Design review of a nanobody against a Clonostachys lumazine-binding protein

The target is a lumazine-binding protein from the fungus Clonostachys, possibly a single domain of it, with this sequence: MTSNAKPIPTAEYDAVIAAAQHYFDSLKKADRGLLEDAFHEDATMTGWFLNGTLSKGSYRDLYGYYKAYGPAVDIKARADVIGMTPTTAVVRAEMEGTPDNPYVDFLTLIKVDGKWKIISKVFHAYEKQ

The binder is a nanobody that starts as: QVQLVESGGGLVQPGGSLRLSCAASGSSVEINLMGWYRQAPGEQRESVASMTIKGRTKYADSVKGRFTISRDNAKNTVALQMNSLKPEDTAVYYCHALVLQGGRWVDYWGQGTQVTVSS

The two are predicted to dock like this:
């Protein structure tokens, strides 16, 4: 017998977007607590900075970013869920108005103990217009 | 790879002034943030003042209006003018630099200079 049940309720999509929103709020306020709420403790961050260096390692390197640039008070951000399973998600995060330059992140999330957490951030830096 | 050397500490009476200086050497890389932290005996190190390469400043509430940070980006130097000094300003003052190096944000620290405010 083949099940035709809806596999992912809308509330789960909303929960994934809310996790991404904690990340955006952490950028807007340069707030480490909000960042730690959004990211899994083992989460990684990888991407090319505009100066041609490859960022890699812990998401906690964002603490330095917050120190160097401060709050992204004018940030405009959008999160689109582009993949979902009961325990995994992929979000495309678009960010403009960041103090250095615009970014697009691909965020991979995992559900742990009923909460969605970012486990991987891979980013692309765009030139400022 | 960046070395920071502080100077200008000493003993001063309450209400007096001191000027701390810090020079960075050993690298031609851009130093994104320079500033000052302090640590009193038995306390944790706390941020005092900082300035980005673009001139944005941040001050601890306890020093606003009394301390002024300035920076010479060409020479990679930072200074802290400390006016209206109080006994609670007594601490070791550390120069701090923040650099994007090898794809990571790296903190560098000086050895510290003692500031003592006492009658």
């Amino acid at each position: 017998m083949t099940s035709n049940a809806k596999p992912i309720p809308t509330a789960e999509y909303d929960a994934v977007i809310a996790a991404a929103q904690h990340y955006f709020d952490s950028l807007k306020k340069a707030d480490r607590g909000l960042l730690e709420d959004a990211f899994h403790e083992d989460a990684t961050m990888t991407g090319w900075f505009l100066n041609g260096t490859l960022s890699k390692g812990s998401y906690r390197d964002l603490y330095g970013y917050y120190k160097a640039y401060g709050p992204a008070v004018d940030i405009k951000a959008r999160a689109d869920v582009i993949g979902m399973t009961p325990t995994t998600a992929v979000v495309r995060a678009e960010m403009e108005g960041t103090p250095d330059n615009p970014y697009v992140d691909f965020l991979t999330l995992i559900k742990v103990d009923g909460k969605w957490k970012i486990i991987s951030k891979v980013f692309h830096a765009y030139e400022k217009q | 790879q960046v070395q920071l050397v502080e100077s200008g500490g000493g003993l001063v009476q309450p209400g007096g002034s001191l000027r701390l200086s810090c020079a960075a050497s050993g690298s031609s890389v851009e130093i994104n943030l320079m500033g000052w932290y302090r640590q009193a005996p038995g306390e944790q190190r706390e941020s005092v003042a900082s300035m980005t390469i673009k001139g944005r400043t941040k001050y601890a509430d306890s020093v606003k209006g009394r301390f002024t940070i300035s920076r010479d980006n060409a020479k990679n130097t930072v200074a802290l003018q400390m006016n209206s000094l109080k006994p609670e300003d007594t601490a070791v003052y550390y120069c701090h630099a923040l650099v994007l190096q090898g794809g990571r944000w790296v903190d560098y620290w000086g050895q510290g200079t003692q500031v003592t405010v006492s009658s």

The site centres on a helical stretch of the target carrying D61, G64, Y65, K67, A68 and Y69, with neighbouring loops and strand residues such as F49 and L54. Numbering is sequential along each chain and follows no antibody scheme, and mutated positions are always the binder's. All structures and binding effects here are computed, and none is measured.

In the starting model, CDR3 supplies most of the interface. Binder W105 lies along the target helix, L98 rests against target K67 and A68, and D107 forms a salt bridge with that same lysine.

The first candidate combines L to P at position 33, R to Y at 56, L to Q at 100 and G to L at 102, and is predicted to hurt binding. In the parent sequence, the best design so far, binder R56 hydrogen-bonds to the backbone of target A68 and Y69, and L100 contacts target F49. Either contact could suffer, but the candidate has no reliable pose to check.

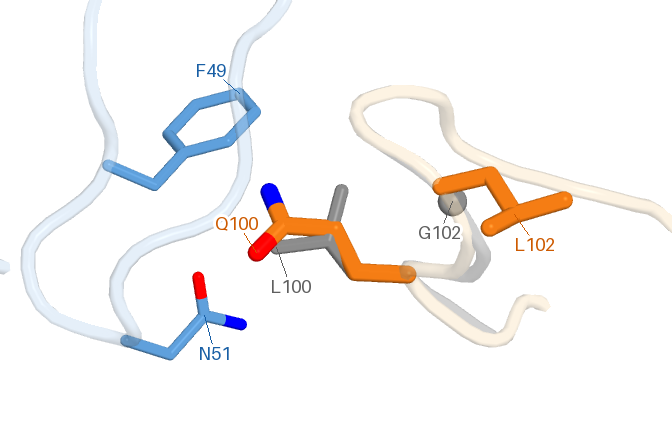
L to Q at 100 and G to L at 102 are shown with target F49 and N51, with old side chains gray, new ones orange and target residues blue. Only one of the repeated predictions is pictured each time, with dashes for its possible hydrogen bonds; only those that persist from model to model count as bonds in the text.

Assuming the binder acquires R to Q at position 56, G to M at 102 and R to K at 104, the complex is expected to be less stable. Both arginines hydrogen-bond to target backbone, R104 at target K56. Shorter replacements may not reach, though their placement is uncertain.

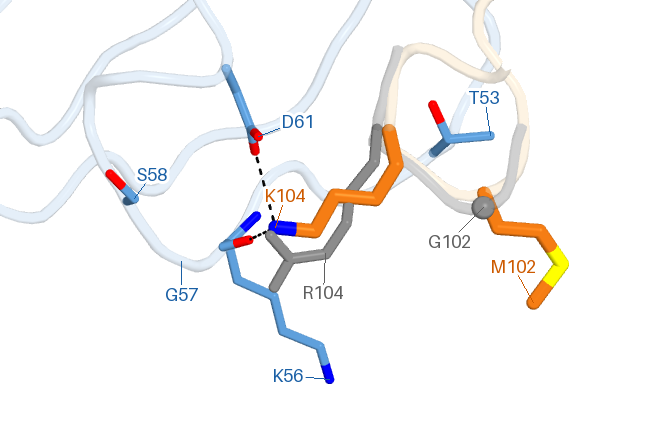
R to K at 104 and G to M at 102 appear with target T53, K56, G57, S58 and D61.

If L to N at position 98, G to P at 103 and D to V at 107 were made, predicted binding would be badly compromised. No dependable pose emerges. Valine cannot keep the salt bridge to target K67, asparagine offers less nonpolar surface, and proline may distort CDR3 where it skims the target strands.

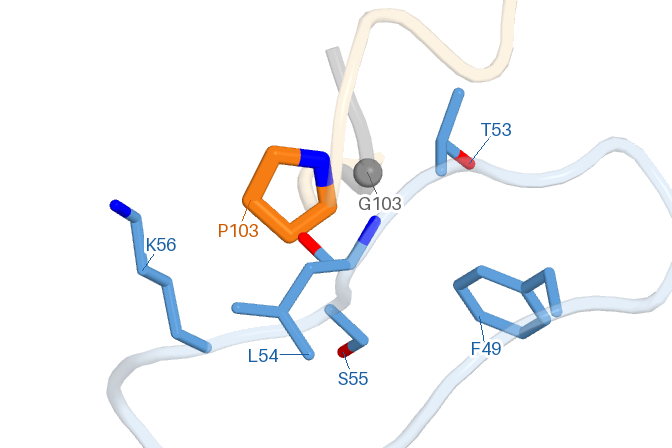
G to P at 103 is laid onto the parent pose beside target F49 and T53 through K56.

L to F at position 98, G to L at 102 and G to T at 103 make the modelled binder bind far worse. Both glycines only graze the target, so they may matter more for loop shape, and phenylalanine may crowd the helix. Without a settled pose, both ideas remain inferences.

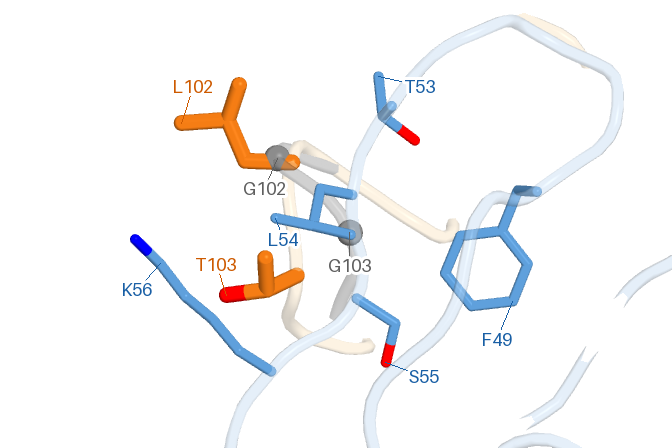
G to T at 103 and G to L at 102 appear with target F49 and T53 through K56.

What N to F at position 32, K to R at 54, T to I at 57 and L to R at 100 do to predicted binding is improve it. In CDR1, N32 has no lasting contact, whereas F32 settles against target A68 and Y69. Binder R100 keeps leucine's contact with target F49, and positions 54 and 57 still have no steady partner. The new aromatic packing is a plausible cause, though it is not isolated. All four mutations enter the parent sequence.

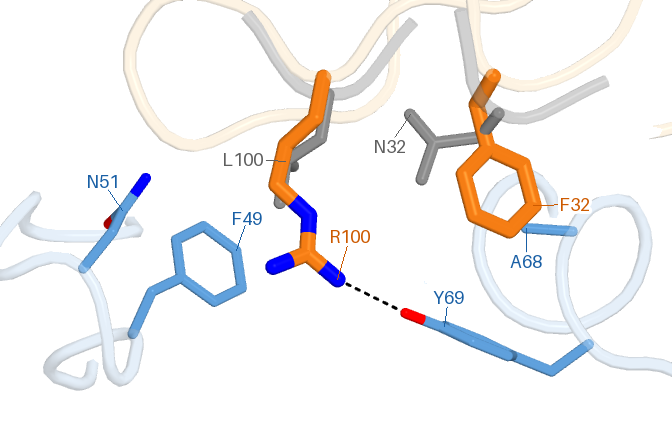
L to R at 100 and N to F at 32 appear with target F49, N51, A68 and Y69.

A candidate with F to I at position 32, L to Y at 33 and R to M at 100 is computed to hurt binding greatly, and cannot be placed with confidence. It removes the ring covering target A68 and Y69 and adds bulk where binder L33 brushes target K67, either of which may spoil the fit.

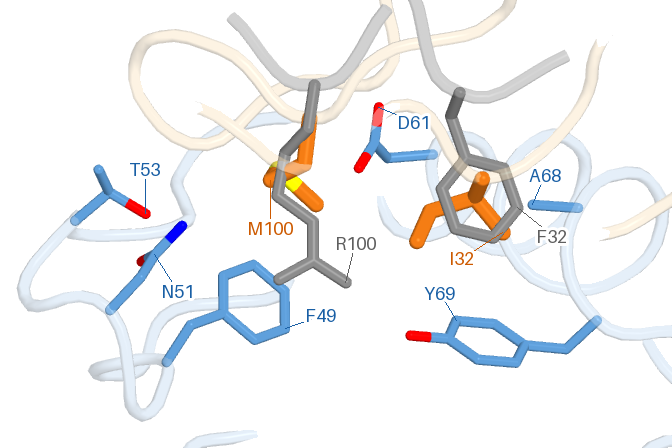
R to M at 100 and F to I at 32 appear with target F49, N51, T53, D61, A68 and Y69.

With R to Q at position 100, G to V at 102 and G to T at 103, the complex is expected to be far less stable. In the parent, the backbone of binder G103 hydrogen-bonds to target S55. Branched side chains may disfavor the conformation this requires, although the new geometry is unresolved.

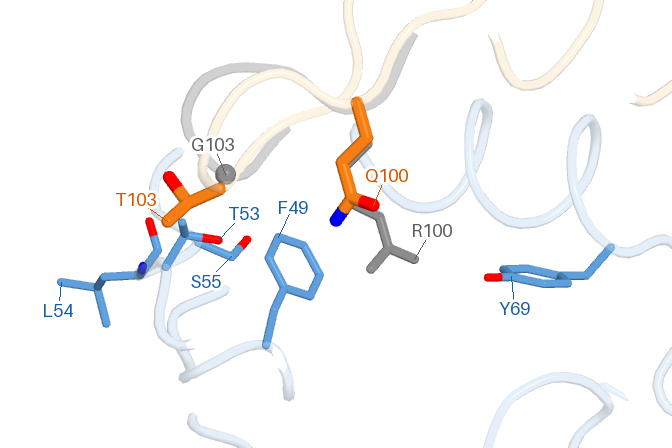
G to T at 103 and R to Q at 100 are laid onto the parent pose beside target F49, T53, L54, S55 and Y69.

If E to K at position 30, L to A at 33 and R to Y at 56 were made, predicted binding would improve. Binder R56 by now only skims target Y69 and G70, whereas Y56 packs against target P71, a favorable kind of ring pairing. Position 30 still lacks a steady contact, and 33 still grazes target K67. Elsewhere, binder T52 gains contact with target A68 and Y69, and R54 with target P99, while W105 loses target Y69 and the bond from its own backbone to target D61. The gain may therefore reflect a broader shift toward CDR2. All three mutations carry forward.

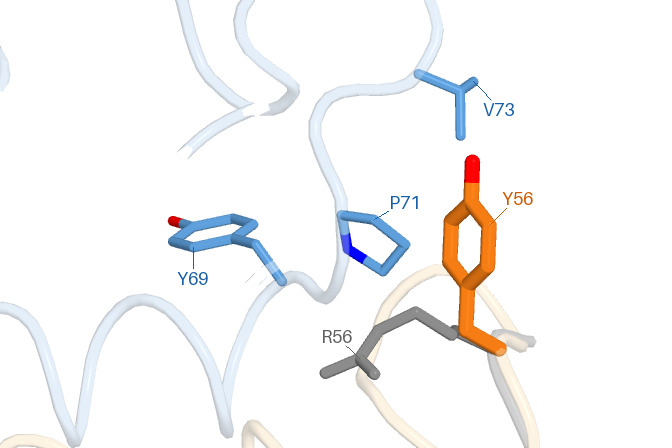
R to Y at 56 appears with target Y69, P71 and V73, the old binder laid onto the new pose.

F to A at position 32, Y to I at 56, L to H at 98 and G to N at 103 make the modelled binder bind worse. Binder A32 keeps target A68 but loses Y69, and I56 scarcely reaches target P71. Binder H98 retains leucine's contacts and adds a hydrogen bond to the backbone of target G64, while N103 stays marginal. The lost aromatic packing probably outweighs the new bond.

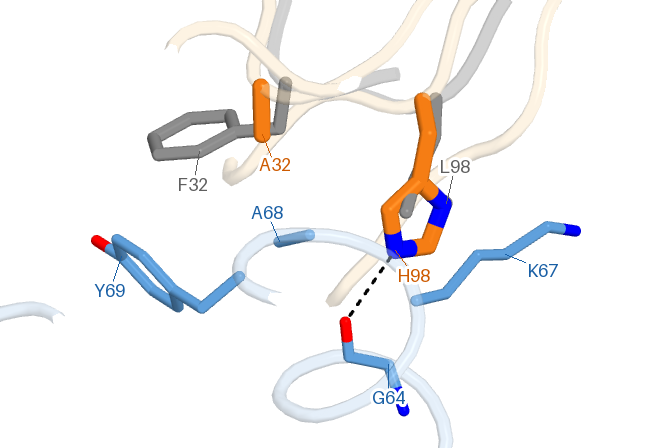
L to H at 98 and F to A at 32 appear with target G64, K67, A68 and Y69.

The predicted effect of F to W at position 32, R to Y at 54 and L to F at 98 is to reduce binding sharply. Binder R54 lies against target P99 and hydrogen-bonds to its backbone, which tyrosine may not reproduce. Larger side chains could also crowd the helix, but no trustworthy pose confirms this.

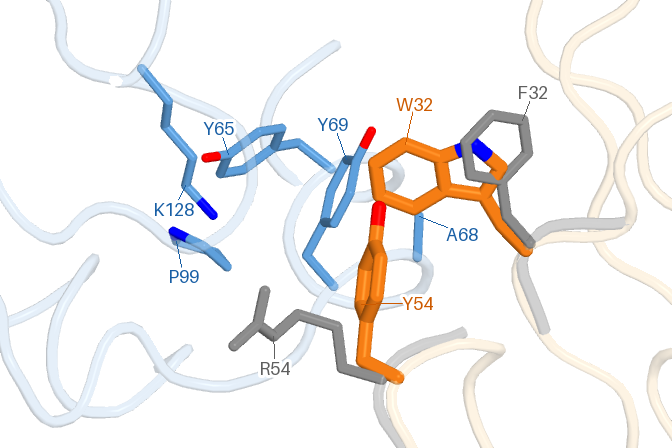
R to Y at 54 and F to W at 32 are laid onto the parent pose beside target Y65, A68, Y69, P99 and K128.

A candidate with I to Y at position 53, Y to M at 56 and W to H at 105 is computed to hurt binding severely, leaving its docking uncertain. Binder W105 spans target D61, G64, Y65 and A68, a surface histidine is probably too small to cover. The mutations also put CDR2's packing against target Y69 and P71 at risk.

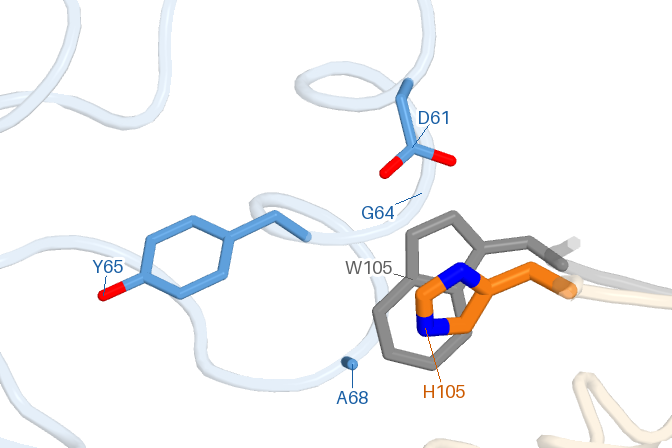
W to H at 105 is laid onto the parent pose beside target D61, G64, Y65 and A68.

Assuming R to N at position 54, Y to F at 56 and L to M at 98, the complex is expected to be much less stable. The latter two are conservative, so suspicion falls on asparagine failing to reach target P99, but there is no firm pose to separate the three.

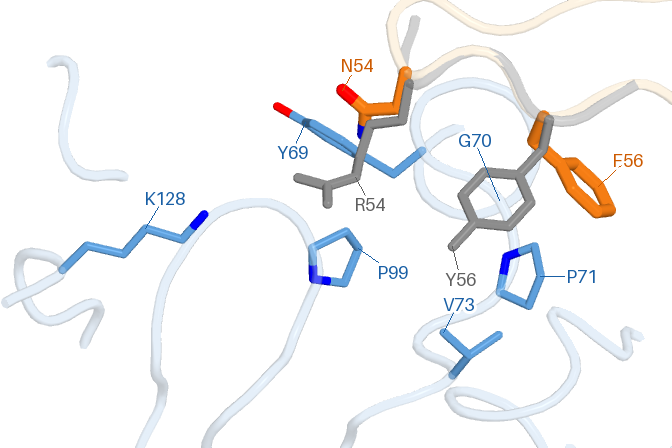
R to N at 54 and Y to F at 56 are laid onto the parent pose beside target Y69, G70, P71, V73, P99 and K128.

If I to L at position 53, R to E at 54 and Y to V at 56 were made, predicted binding would be heavily compromised. Binder R54 sits near target K128, so reversing its charge looks attractive. However, glutamate cannot donate the hydrogen bond to target P99, and valine offers target P71 no ring. These losses are inferred, since the pose is unclear.

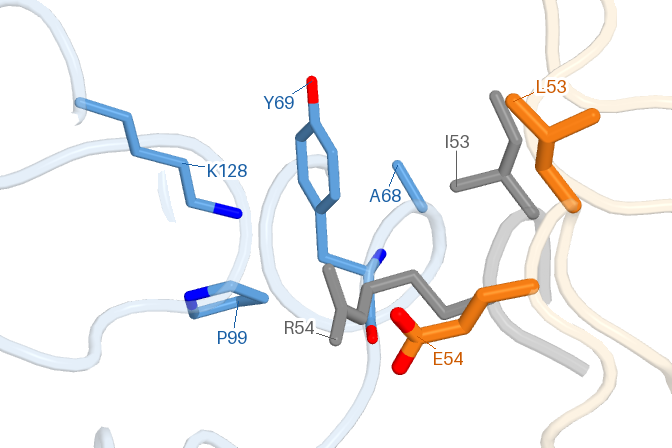
R to E at 54 and I to L at 53 are laid onto the parent pose beside target A68, Y69, P99 and K128.

F to L at position 32, R to K at 54 and R to T at 100 make the modelled binder bind far worse, with no credible placement. Binder R100 now forms a salt bridge with target D61, which threonine cannot do. Leucine and lysine may also be poor substitutes for the flat groups they replace.

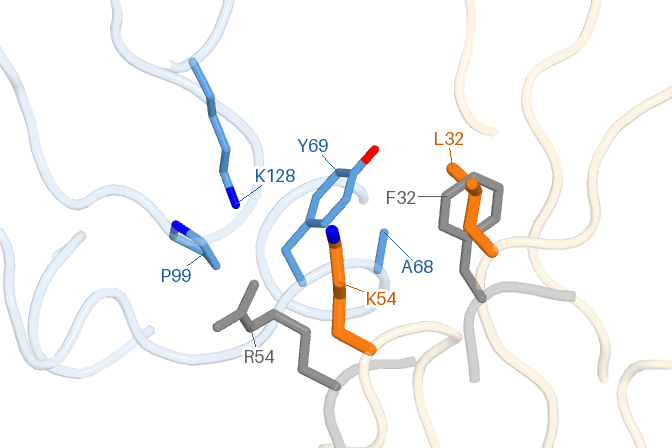
R to K at 54 and F to L at 32 appear with target A68, Y69, P99 and K128.

What F to W at position 32, A to D at 33 and L to Q at 98 do to predicted binding is reduce it greatly. An aspartate near target K67 might pair with it, but no reliable model shows this. Extra bulk and polarity may instead disturb the packing around target A68.

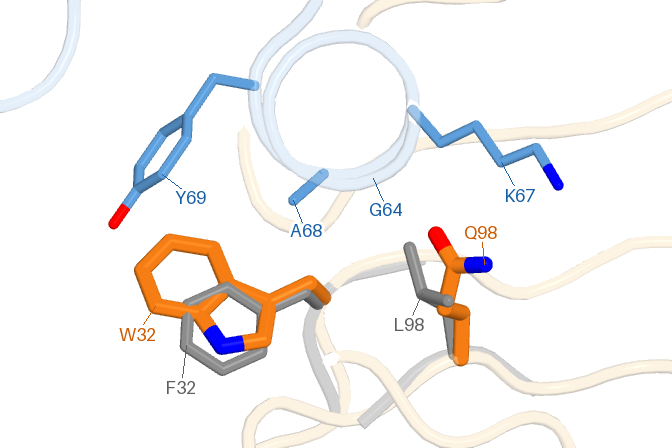
F to W at 32 and L to Q at 98 are laid onto the parent pose beside target G64, K67, A68 and Y69.

A candidate with I to L at position 53, L to I at 98 and G to R at 102 is computed to help binding. Binder I98 keeps target K67 and A68, R102 finds no steady partner, and L53 gives up isoleucine's backbone bond to target A68 and its packing against Y69. Meanwhile binder Y56 gains target G70, and W105 regains target Y69 and trades its bond to the backbone of target D61 for one from its own backbone. The mutated residues' contacts do not explain the gain, which may come from this reseating. All three mutations are kept.

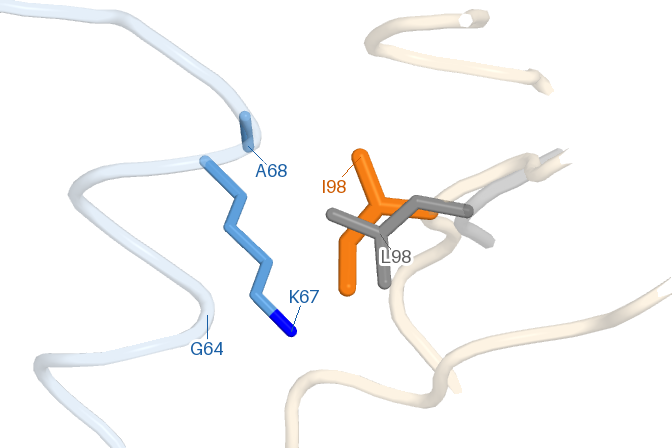
L to I at 98 appears with target G64, K67 and A68.

With F to Y at position 32, R to F at 54 and R to Q at 100, the complex is expected to be far less stable. The new contacts cannot be read, but phenylalanine cannot replace the hydrogen bond from binder R54 to the backbone of target Y69, and glutamine cannot form a salt bridge with target D61.

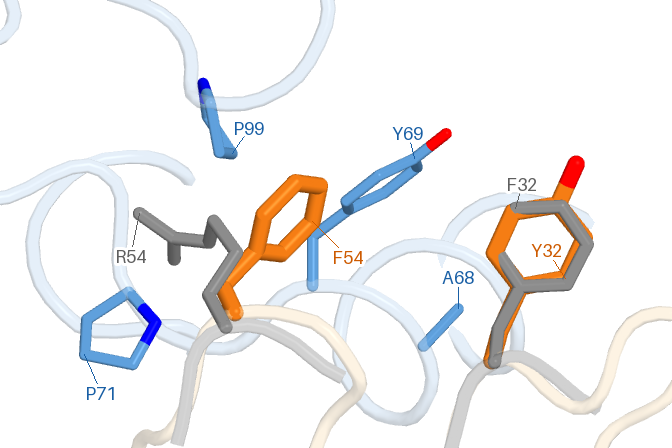
R to F at 54 and F to Y at 32 are laid onto the parent pose beside target A68, Y69, P71 and P99.

The best design is the candidate that adds L53, I98 and R102. It has a confidently modelled interface and is predicted to bind far better than the start: QVQLVESGGGLVQPGGSLRLSCAASGSSVKIFAMGWYRQAPGEQRESVASMTLRGYIKYADSVKGRFTISRDNAKNTVALQMNSLKPEDTAVYYCHAIVRQRGRWVDYWGQGTQVTVSS

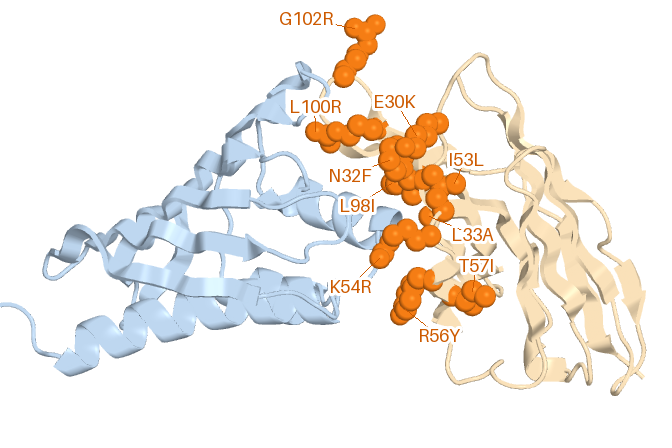
The final complex shows the target in pale blue and the binder in pale orange, with side chains that differ from the start as orange spheres.

The predictions favor a binder that surrounds target A68 and Y69 with tryptophan at 105, phenylalanine at 32 and threonine at 52, with isoleucine or leucine at 98 covering target K67 and A68. In CDR2 they favor tyrosine at 56 against target G70 and P71, and arginine at 54 reaching target P99 and the backbone of Y69. Binder R100 and D107 complement the charges of target D61 and K67, and R100 also rests on target F49.

The predictions argue against replacing binder G103, resizing the side chains at 32 or 105, putting polar or aromatic residues at 98, or giving up R54, R100 or D107. Every candidate carries several mutations, so these preferences are inferred from combinations, and those for 105 and 107 rest on one candidate each.